# Shaping a minibinder against a DUF488 domain-containing protein

## The starting design and its site

The starting design was a 64-residue minibinder with three helices, modelled against a DUF488 domain-containing protein.

Target sequence: MNIKLKRTYDAPEANDGYRVLVDRLWPRGIKKENLHADEWAKTIAPTTECRKTFNHDPERFDSFVSTYTAELNSNPDAETFVEQLKKLDLTTVTLLFSDKDTKYNNAVVLKKWLESKLK

Starting binder sequence: PPRELTDEEWDEYYDLLEELEDAMGEEAVEAEMAERFAAAGIDENDEYYIYVSYYILREIKAAQ

Here is the predicted structure of the unmutated complex.
Amino acid sequence: MNIKLKRTYDAPEANDGYRVLVDRLWPRGIKKENLHADEWAKTIAPTTECRKTFNHDPERFDSFVSTYTAELNSNPDAETFVEQLKKLDLTTVTLLFSDKDTKYNNAVVLKKWLESKLK
Amino acid sequence: PPRELTDEEWDEYYDLLEELEDAMGEEAVEAEMAERFAAAGIDENDEYYIYVSYYILREIKAAQ
Repeated sequence: MNIKLKRTYDAPEANDGYRVLVDRLWPRGIKKENLHADEWAKTIAPTTECRKTFNHDPERFDSFVSTYTAELNSNPDAETFVEQLKKLDLTTVTLLFSDKDTKYNNAVVLKKWLESKLK
Repeated sequence: PPRELTDEEWDEYYDLLEELEDAMGEEAVEAEMAERFAAAGIDENDEYYIYVSYYILREIKAAQ
């Protein structure tokens, strides 16, 4: 399974496969019909406290990785999401996120976590 | 009439959603929103979904 990351503000592409919004909050300025997400997996996004503590600060990213990974490990919905992806037998899953920082964001952490679970 | 949210309304929308989900849990917020969407006659595919969501969240907050 290939896991791609894409900003919600970037154009959908045919090779995106199964498109999943992985933010807790709906992306500003995007109408629901225009996002083209197959799923909004908001129950596996970072908690409000985790997200606010990180506050998009690259210097806090290591701490954020630890906290969000711990949330994922203890979240039954994250386990269910992994099982769902296995059952769908998908070639490509694209994680959609709205953060401007394409290197230090929640989707990066989730991708690594999913890769560890899907092996 | 329904319209695009202003920048201030987007900020409030985000704050309301986070506050309510932290206070009541995501499942409860989703259930309250679904009930009120049904009463308003608006489905989730409507182009004004976010506008209606914003006012529904304000109603839920006021009922707290």

Binder helix 1 lay along the target loop that runs from R24 to G29. Its W10 and Y14 packed against that loop, while the acidic D7, D11, E18 and E21 paired with target arginines. Elsewhere on the binder, E4 and E30 met the target's K31 and K42, and Y49 and I50 of helix 3 rested on the target's K32 and W26, respectively.

All the structures and changes in binding described here came from computation, not experiment. Each mutant was compared with its parent, the best design up to that point, and substitutions always refer to the binder.

## Helices 1 and 2 beside the R24–G29 loop

The first mutant was D7E/E26V. D7 formed a salt bridge with the target's R28, and E26, in helix 2, only grazed the target's R24. Predicted affinity was essentially unchanged, and the parent was kept. E7 preserved the bridge, and V26 merely brushed the target's R24 and T48, so little seemed to have been gained or lost.

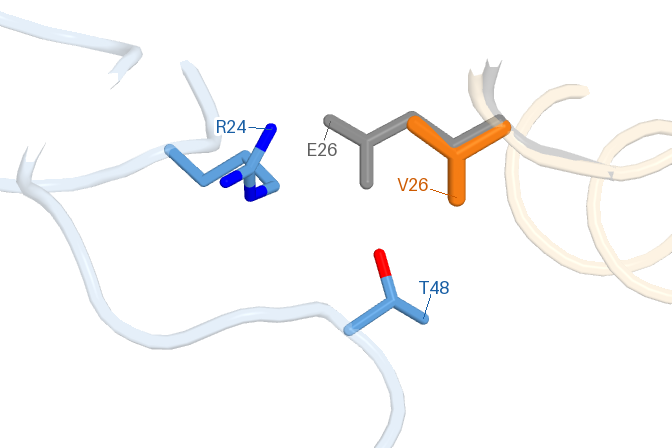
E26V near target R24 and T48, with the old binder laid onto the new pose; in the close-ups, the old side chain is gray, the new one orange and target residues blue. Only one of the repeated predictions is pictured each time, with dashes for its possible hydrogen bonds; the description keeps to bonds found in a majority of the models.

E18Q/E26S removed the charge that paired E18 with the target's R51, along with the lightly engaged E26. The predicted effect was neutral, and neither substitution was adopted. The mutant could not be placed reliably, so its contacts offered no explanation.

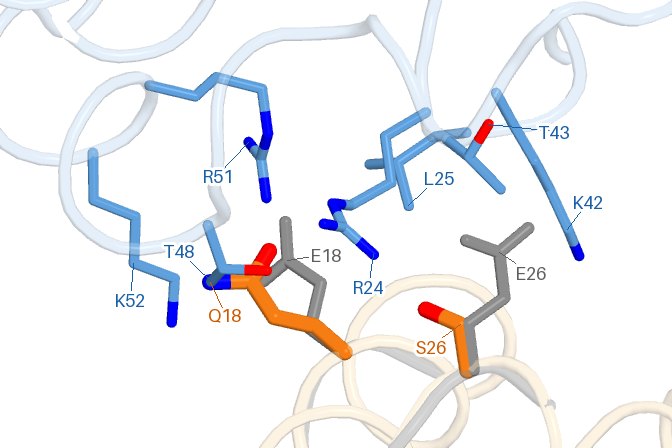
E18Q/E26S laid onto the earlier design's pose, with target residues including R24, T48, R51 and K52.

D7E alone lengthened one of the acids facing the target's R28. The modelled interface was about as good as before, so D7 stayed. Glutamate made the same salt bridge, suggesting that either length could reach the flexible arginine.

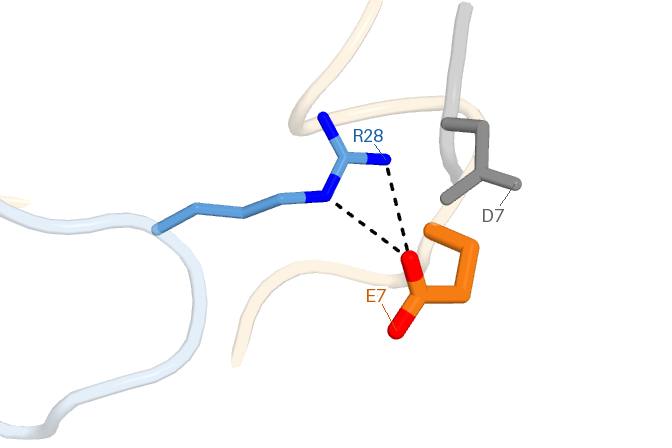
D7E beside target R28.

L17Y replaced a helix 1 leucine that scarcely reached the target's L25. Predicted affinity rose, and this mutant became the parent. Y17 packed against L25, its larger ring probably covering nonpolar surface that leucine had left open. The binder's E21 also settled against the target's T48, and its Y49 gained a hydrogen bond to the target's K42.

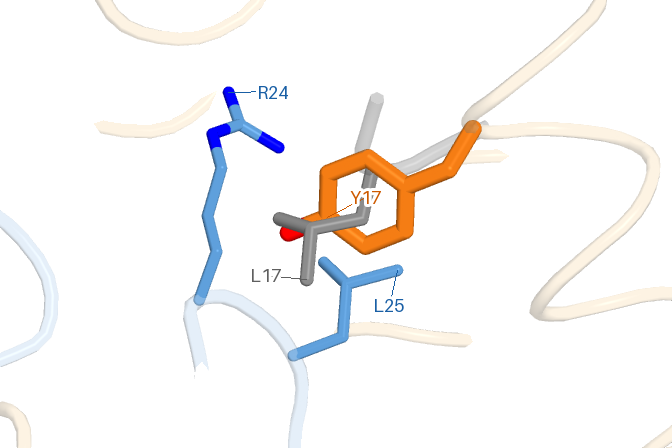
L17Y with target R24 and L25.

D11Q swapped another salt-bridge partner of the target's R28 for a neutral amide. The predicted effect was negative, and D11 was retained. No dependable pose emerged, but losing the charge that complemented the arginine was a plausible cause.

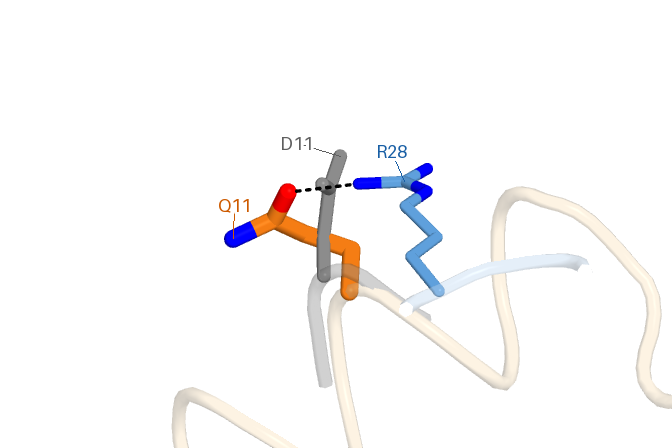
D11Q beside target R28.

## Around the target's W40, K42 and T48

Y49R changed a helix 3 tyrosine that by now lay against the target's W40 and hydrogen-bonded to its K42. The modelled interface deteriorated, and the mutant was discarded. Its pose was uncertain, though arginine would be expected to give up ring packing and bring a positive charge near the lysine.

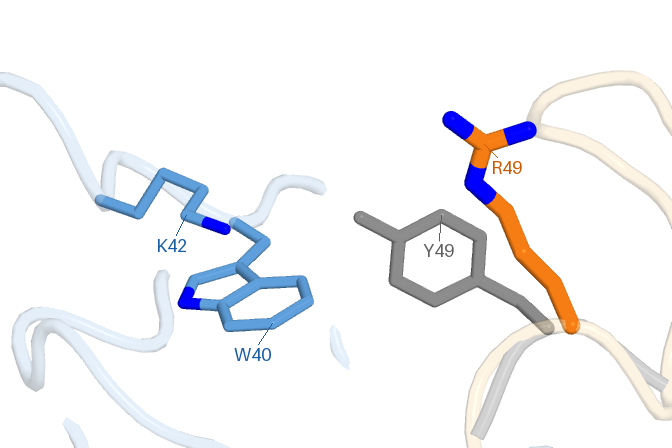
Y49R with target W40 and K42.

E21G/D46E altered both helix 1 and a binder loop. E21 formed a salt bridge with the target's R24 and both packed against and hydrogen-bonded to its T48, while D46 just skimmed the target's K32. Predicted affinity fell, leaving the parent in place. G21 made no lasting contact and E46 remained peripheral, although binder E30 gained a bridge to the target's K42. Glycine may have cost both packing and helix stability, but it was not tested alone.

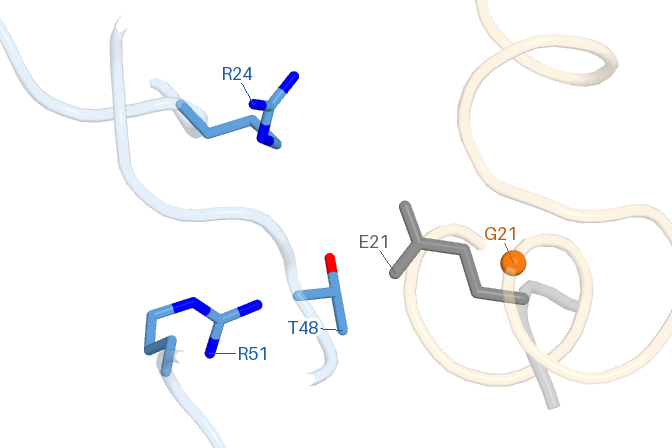
E21G with target R24, T48 and R51.

E21A/D46S replaced the same residues, the well-connected E21 and the marginal D46, with alanine and serine. The predicted effect was strongly positive, and both substitutions were carried forward. A21 still packed against the target's T48, while S46 hardly met K32. Binder Y17 now reached the target's R24, and binder E18 and E30 bridged to R51 and K42, though Y49 lost its hydrogen bond to K42. Alanine, small and helix-friendly, perhaps let neighboring residues seat better while keeping a contact that glycine lacked. The share due to each substitution remained unknown.

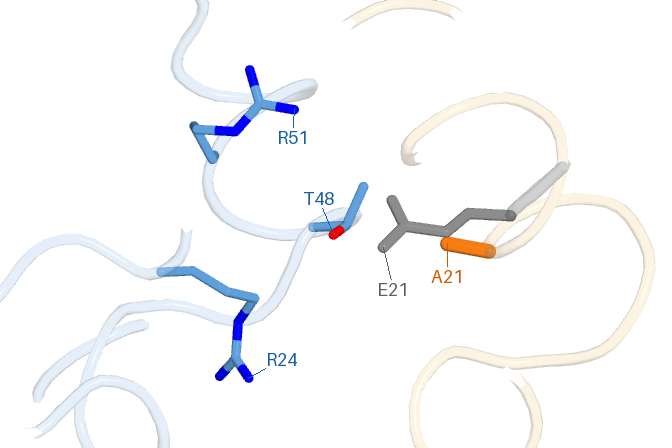
E21A with target R24, T48 and R51.

## Opposite the target's R28, K31 and T47–E49

E4A/D11Y removed the acids that formed salt bridges with the target's K31 and R28, respectively. Predicted affinity dropped sharply, and the mutant was set aside. The model could not settle on a pose. Lost charge pairing would fit the earlier D11Q result, but the bulk of tyrosine might also have contributed.

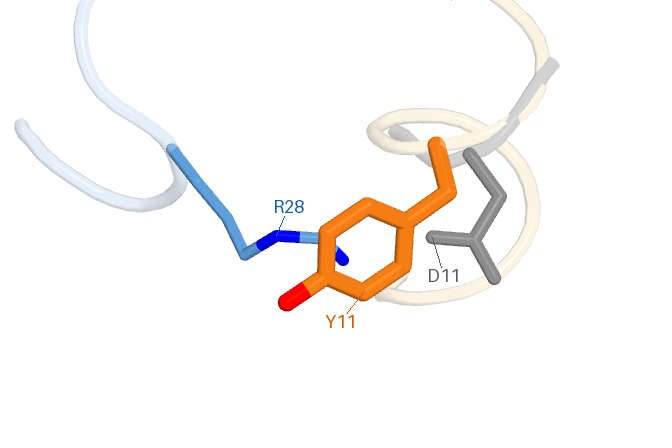
D11Y laid onto the earlier design's pose, beside target R28.

E26T revisited a residue that had become much more involved. In this parent, E26 lay against the target's R24, T47 and T48, with a salt bridge to R24 and hydrogen bonds to T48. The modelled interface improved, making this the new parent. T26 stayed against R24 and T47, kept a hydrogen bond to the T48 backbone and added hydrogen bonding to the target's E49. Binder E30 took over the pairing with R24 and E18 bridged to the target's K52, while D7 lost its bridge to R28.

A short, neutral hydroxyl side chain probably suited the acidic E49 better than glutamate did. Valine and serine had brought no evident gain here, but each was paired with another substitution in a parent where this position hardly met the target.

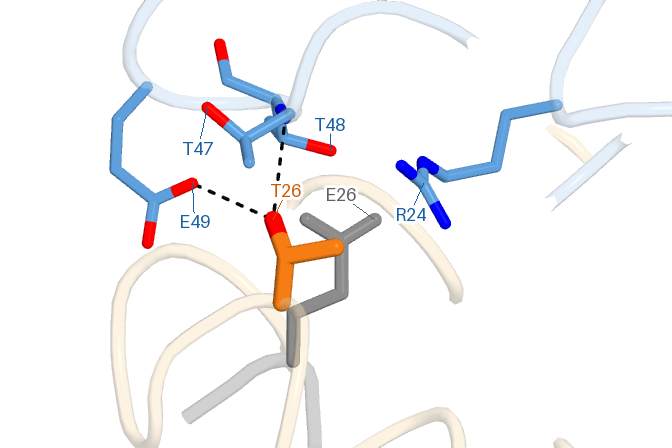
E26T with target R24, T47, T48 and E49.

## Helix 3 and the binder's N-terminal end

G25A/Y49W enlarged a loop glycine that grazed the target's E49 and the tyrosine that rested on the target's W40. The predicted effect was strongly negative, so neither was kept. A25 had no persistent contact. W49 packed against the target's W26 and W40, but binder I50 lost its hold on both. The larger ring may have displaced its neighbor, or alanine may have strained the loop; this mutant could not separate the possibilities.

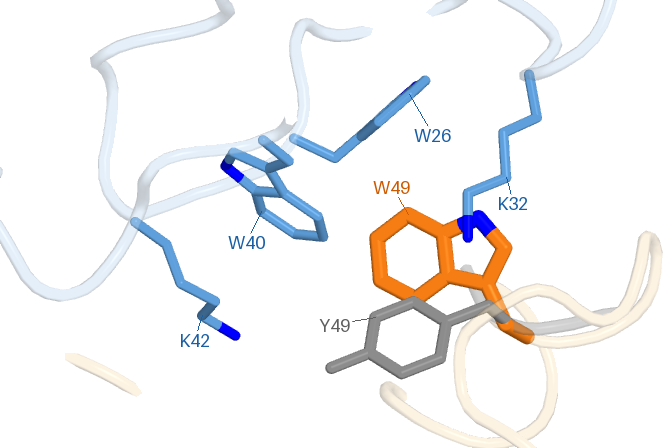
Y49W with target W26, K32, W40 and K42.

D7E was tried again, now that D7 held the target's R28 only through a backbone hydrogen bond. Predicted affinity held steady, and the parent stood. E7 kept that bond and restored the salt bridge, which perhaps added little because binder D11 already paired with the same arginine.

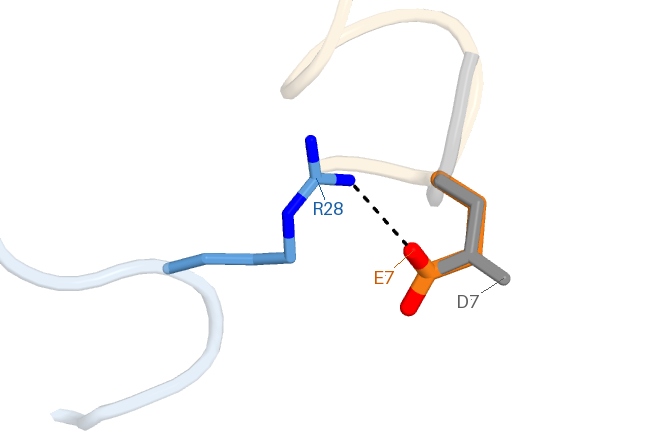
D7E and its target neighbor R28.

I50V trimmed a side chain nestled against the target's W26, K32 and W40. The predicted effect was negligible, and isoleucine remained. V50 retained only the W26 contact, suggesting that the extra reach of isoleucine was dispensable.

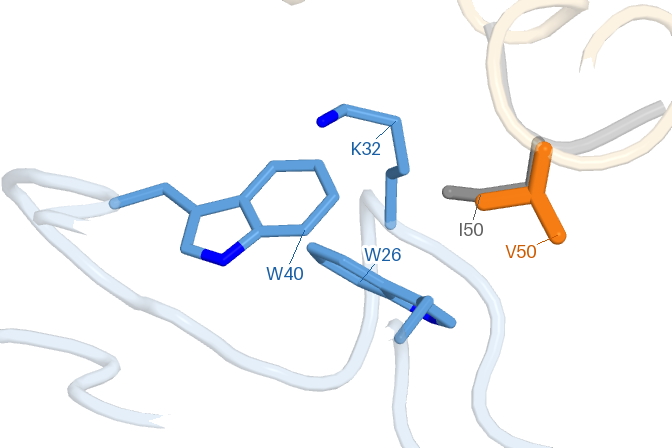
I50V with target W26, K32 and W40.

E4R reversed the charge of a loop residue that lay along the target's K31 and formed a salt bridge with it. The modelled interface deteriorated, and E4 was kept. R4 still lay against the lysine, but attraction had likely given way to repulsion between positive charges.

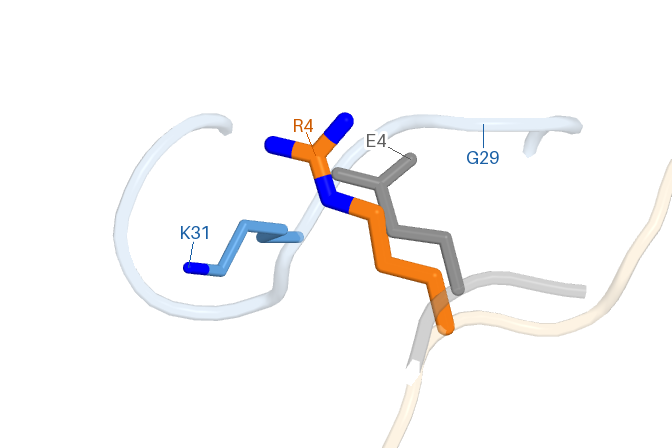
E4R with target G29 and K31.

## The T48 contact and the aromatic face of helix 1

A21Y/T26L put larger side chains in place of A21, which touched the target's T48, and T26, which hydrogen-bonded to its T48 and E49. Predicted affinity fell steeply, and the mutant was dropped. Y21 still met T48, but L26 lost the hydrogen bonds and only brushed the target's R24. Binder Y13 lost its contacts with the target's L25 and W26, and binder E30 its bridge to R24. Added bulk may have shifted the binder, although neither substitution could be blamed individually.

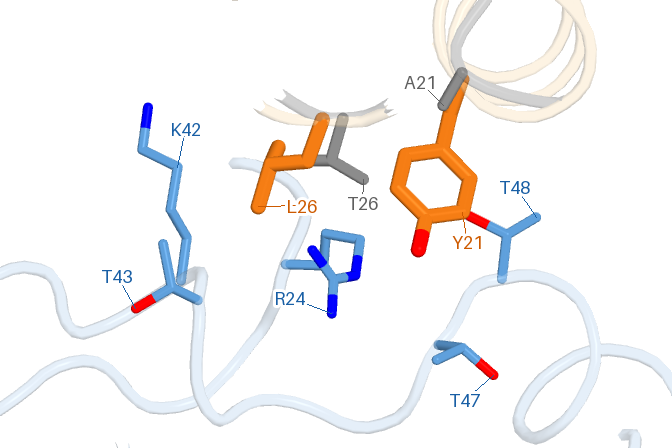
A21Y/T26L, with the old binder laid onto the new pose, near target R24, K42, T47 and T48.

Y14R replaced a tyrosine that packed against the target's L25 and R28 and hydrogen-bonded to the backbone of W26 and R28. The modelled interface deteriorated badly, so Y14 stayed. R14 kept the L25 contact but lacked the hydrogen bonds and placed a positive charge beside R28. Binder Y13 also lost its hydrogen bond to the target's W26, and binder E18 its bridge to K52. Both the ring and the hydroxyl of tyrosine appeared well matched to this loop.

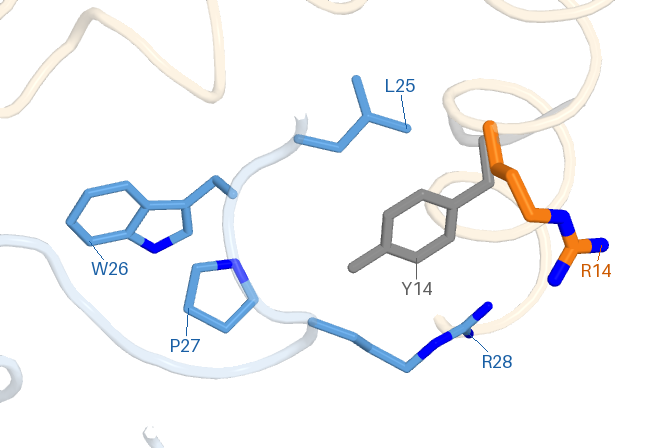
Y14R with target L25, W26, P27 and R28.

W10Y put a smaller aromatic where tryptophan spanned the target's P27, R28 and G29. The predicted effect was negative and large, and the parent was retained. Y10 touched only R28, and binder Y13 lost its hydrogen bond to the target's W26 backbone. The broad indole was probably needed to cover this stretch of loop.

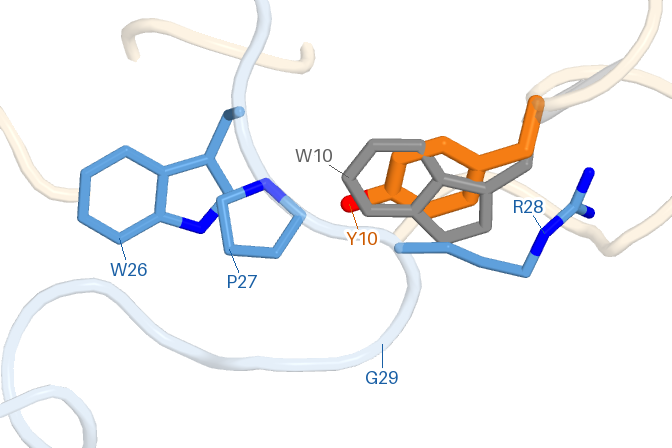
W10Y with target W26, P27, R28 and G29.

Y14K/I50V replaced both the tyrosine bound to the target's L25–R28 segment and the isoleucine against its W26, K32 and W40. Predicted affinity plunged, and neither substitution was adopted. The pose was too uncertain to read. Because I50V alone had been neutral, lysine was the likely cause, removing the ring and adding positive charge near R28 much as arginine had.

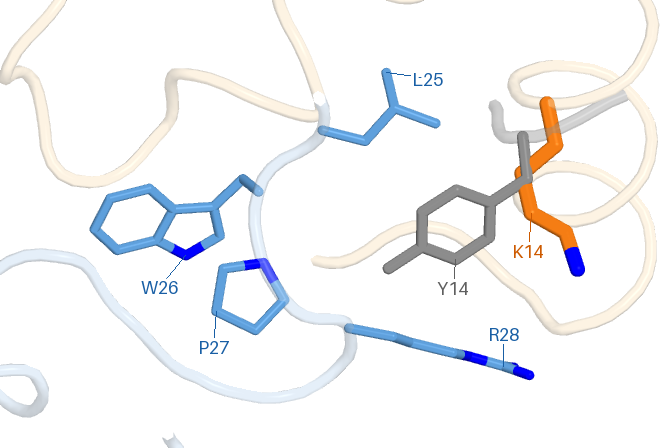
Y14K with target L25, W26, P27 and R28.

## What the target wants from a binder

The best design overall carried L17Y/E21A/E26T/D46S. Its predicted affinity was far higher than that of the starting design, and its interface was modelled with confidence.

Final binder sequence: PPRELTDEEWDEYYDLYEELADAMGTEAVEAEMAERFAAAGIDENSEYYIYVSYYILREIKAAQ

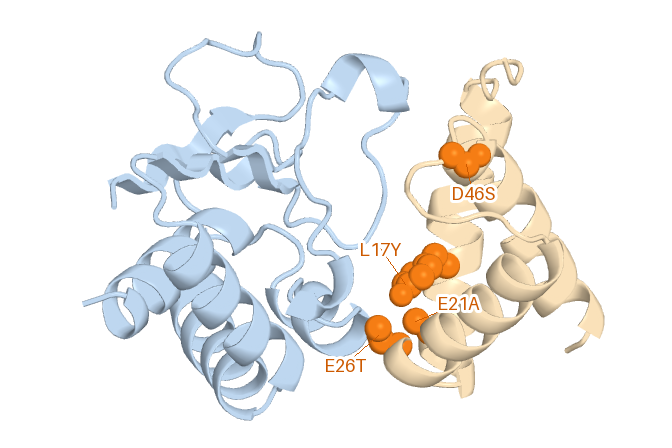
The whole final complex, with the target pale blue, the binder pale orange and side chains that differ from the start as orange spheres.

Above all, the predictions favored an aromatic face on binder helix 1 against the target's R24–G29 loop: tryptophan at 10 for broad coverage, tyrosine at 14 for packing and backbone hydrogen bonds, and tyrosine at 17 to reach L25. Binder Y13 lay there too, but was never varied. Around this face, they favored acids at binder positions 4 and 11, opposite the target's K31 and R28.

Near the target's T47–E49, the preferred binder side chains were small: threonine at 26 for hydrogen bonding, and alanine at 21, whose benefit was seen only together with S46. Tyrosine remained the choice at binder position 49, against the target's W40. Position 50 accepted isoleucine or valine, and position 7 either acid.

The predictions argued against positive charge at binder positions 4, 14 and 49, a neutral residue at 11 and a smaller ring at 10. On the weaker evidence of paired substitutions, they also discouraged glycine at 21, large hydrophobic side chains at 21 and 26, and enlarging G25 and Y49 together.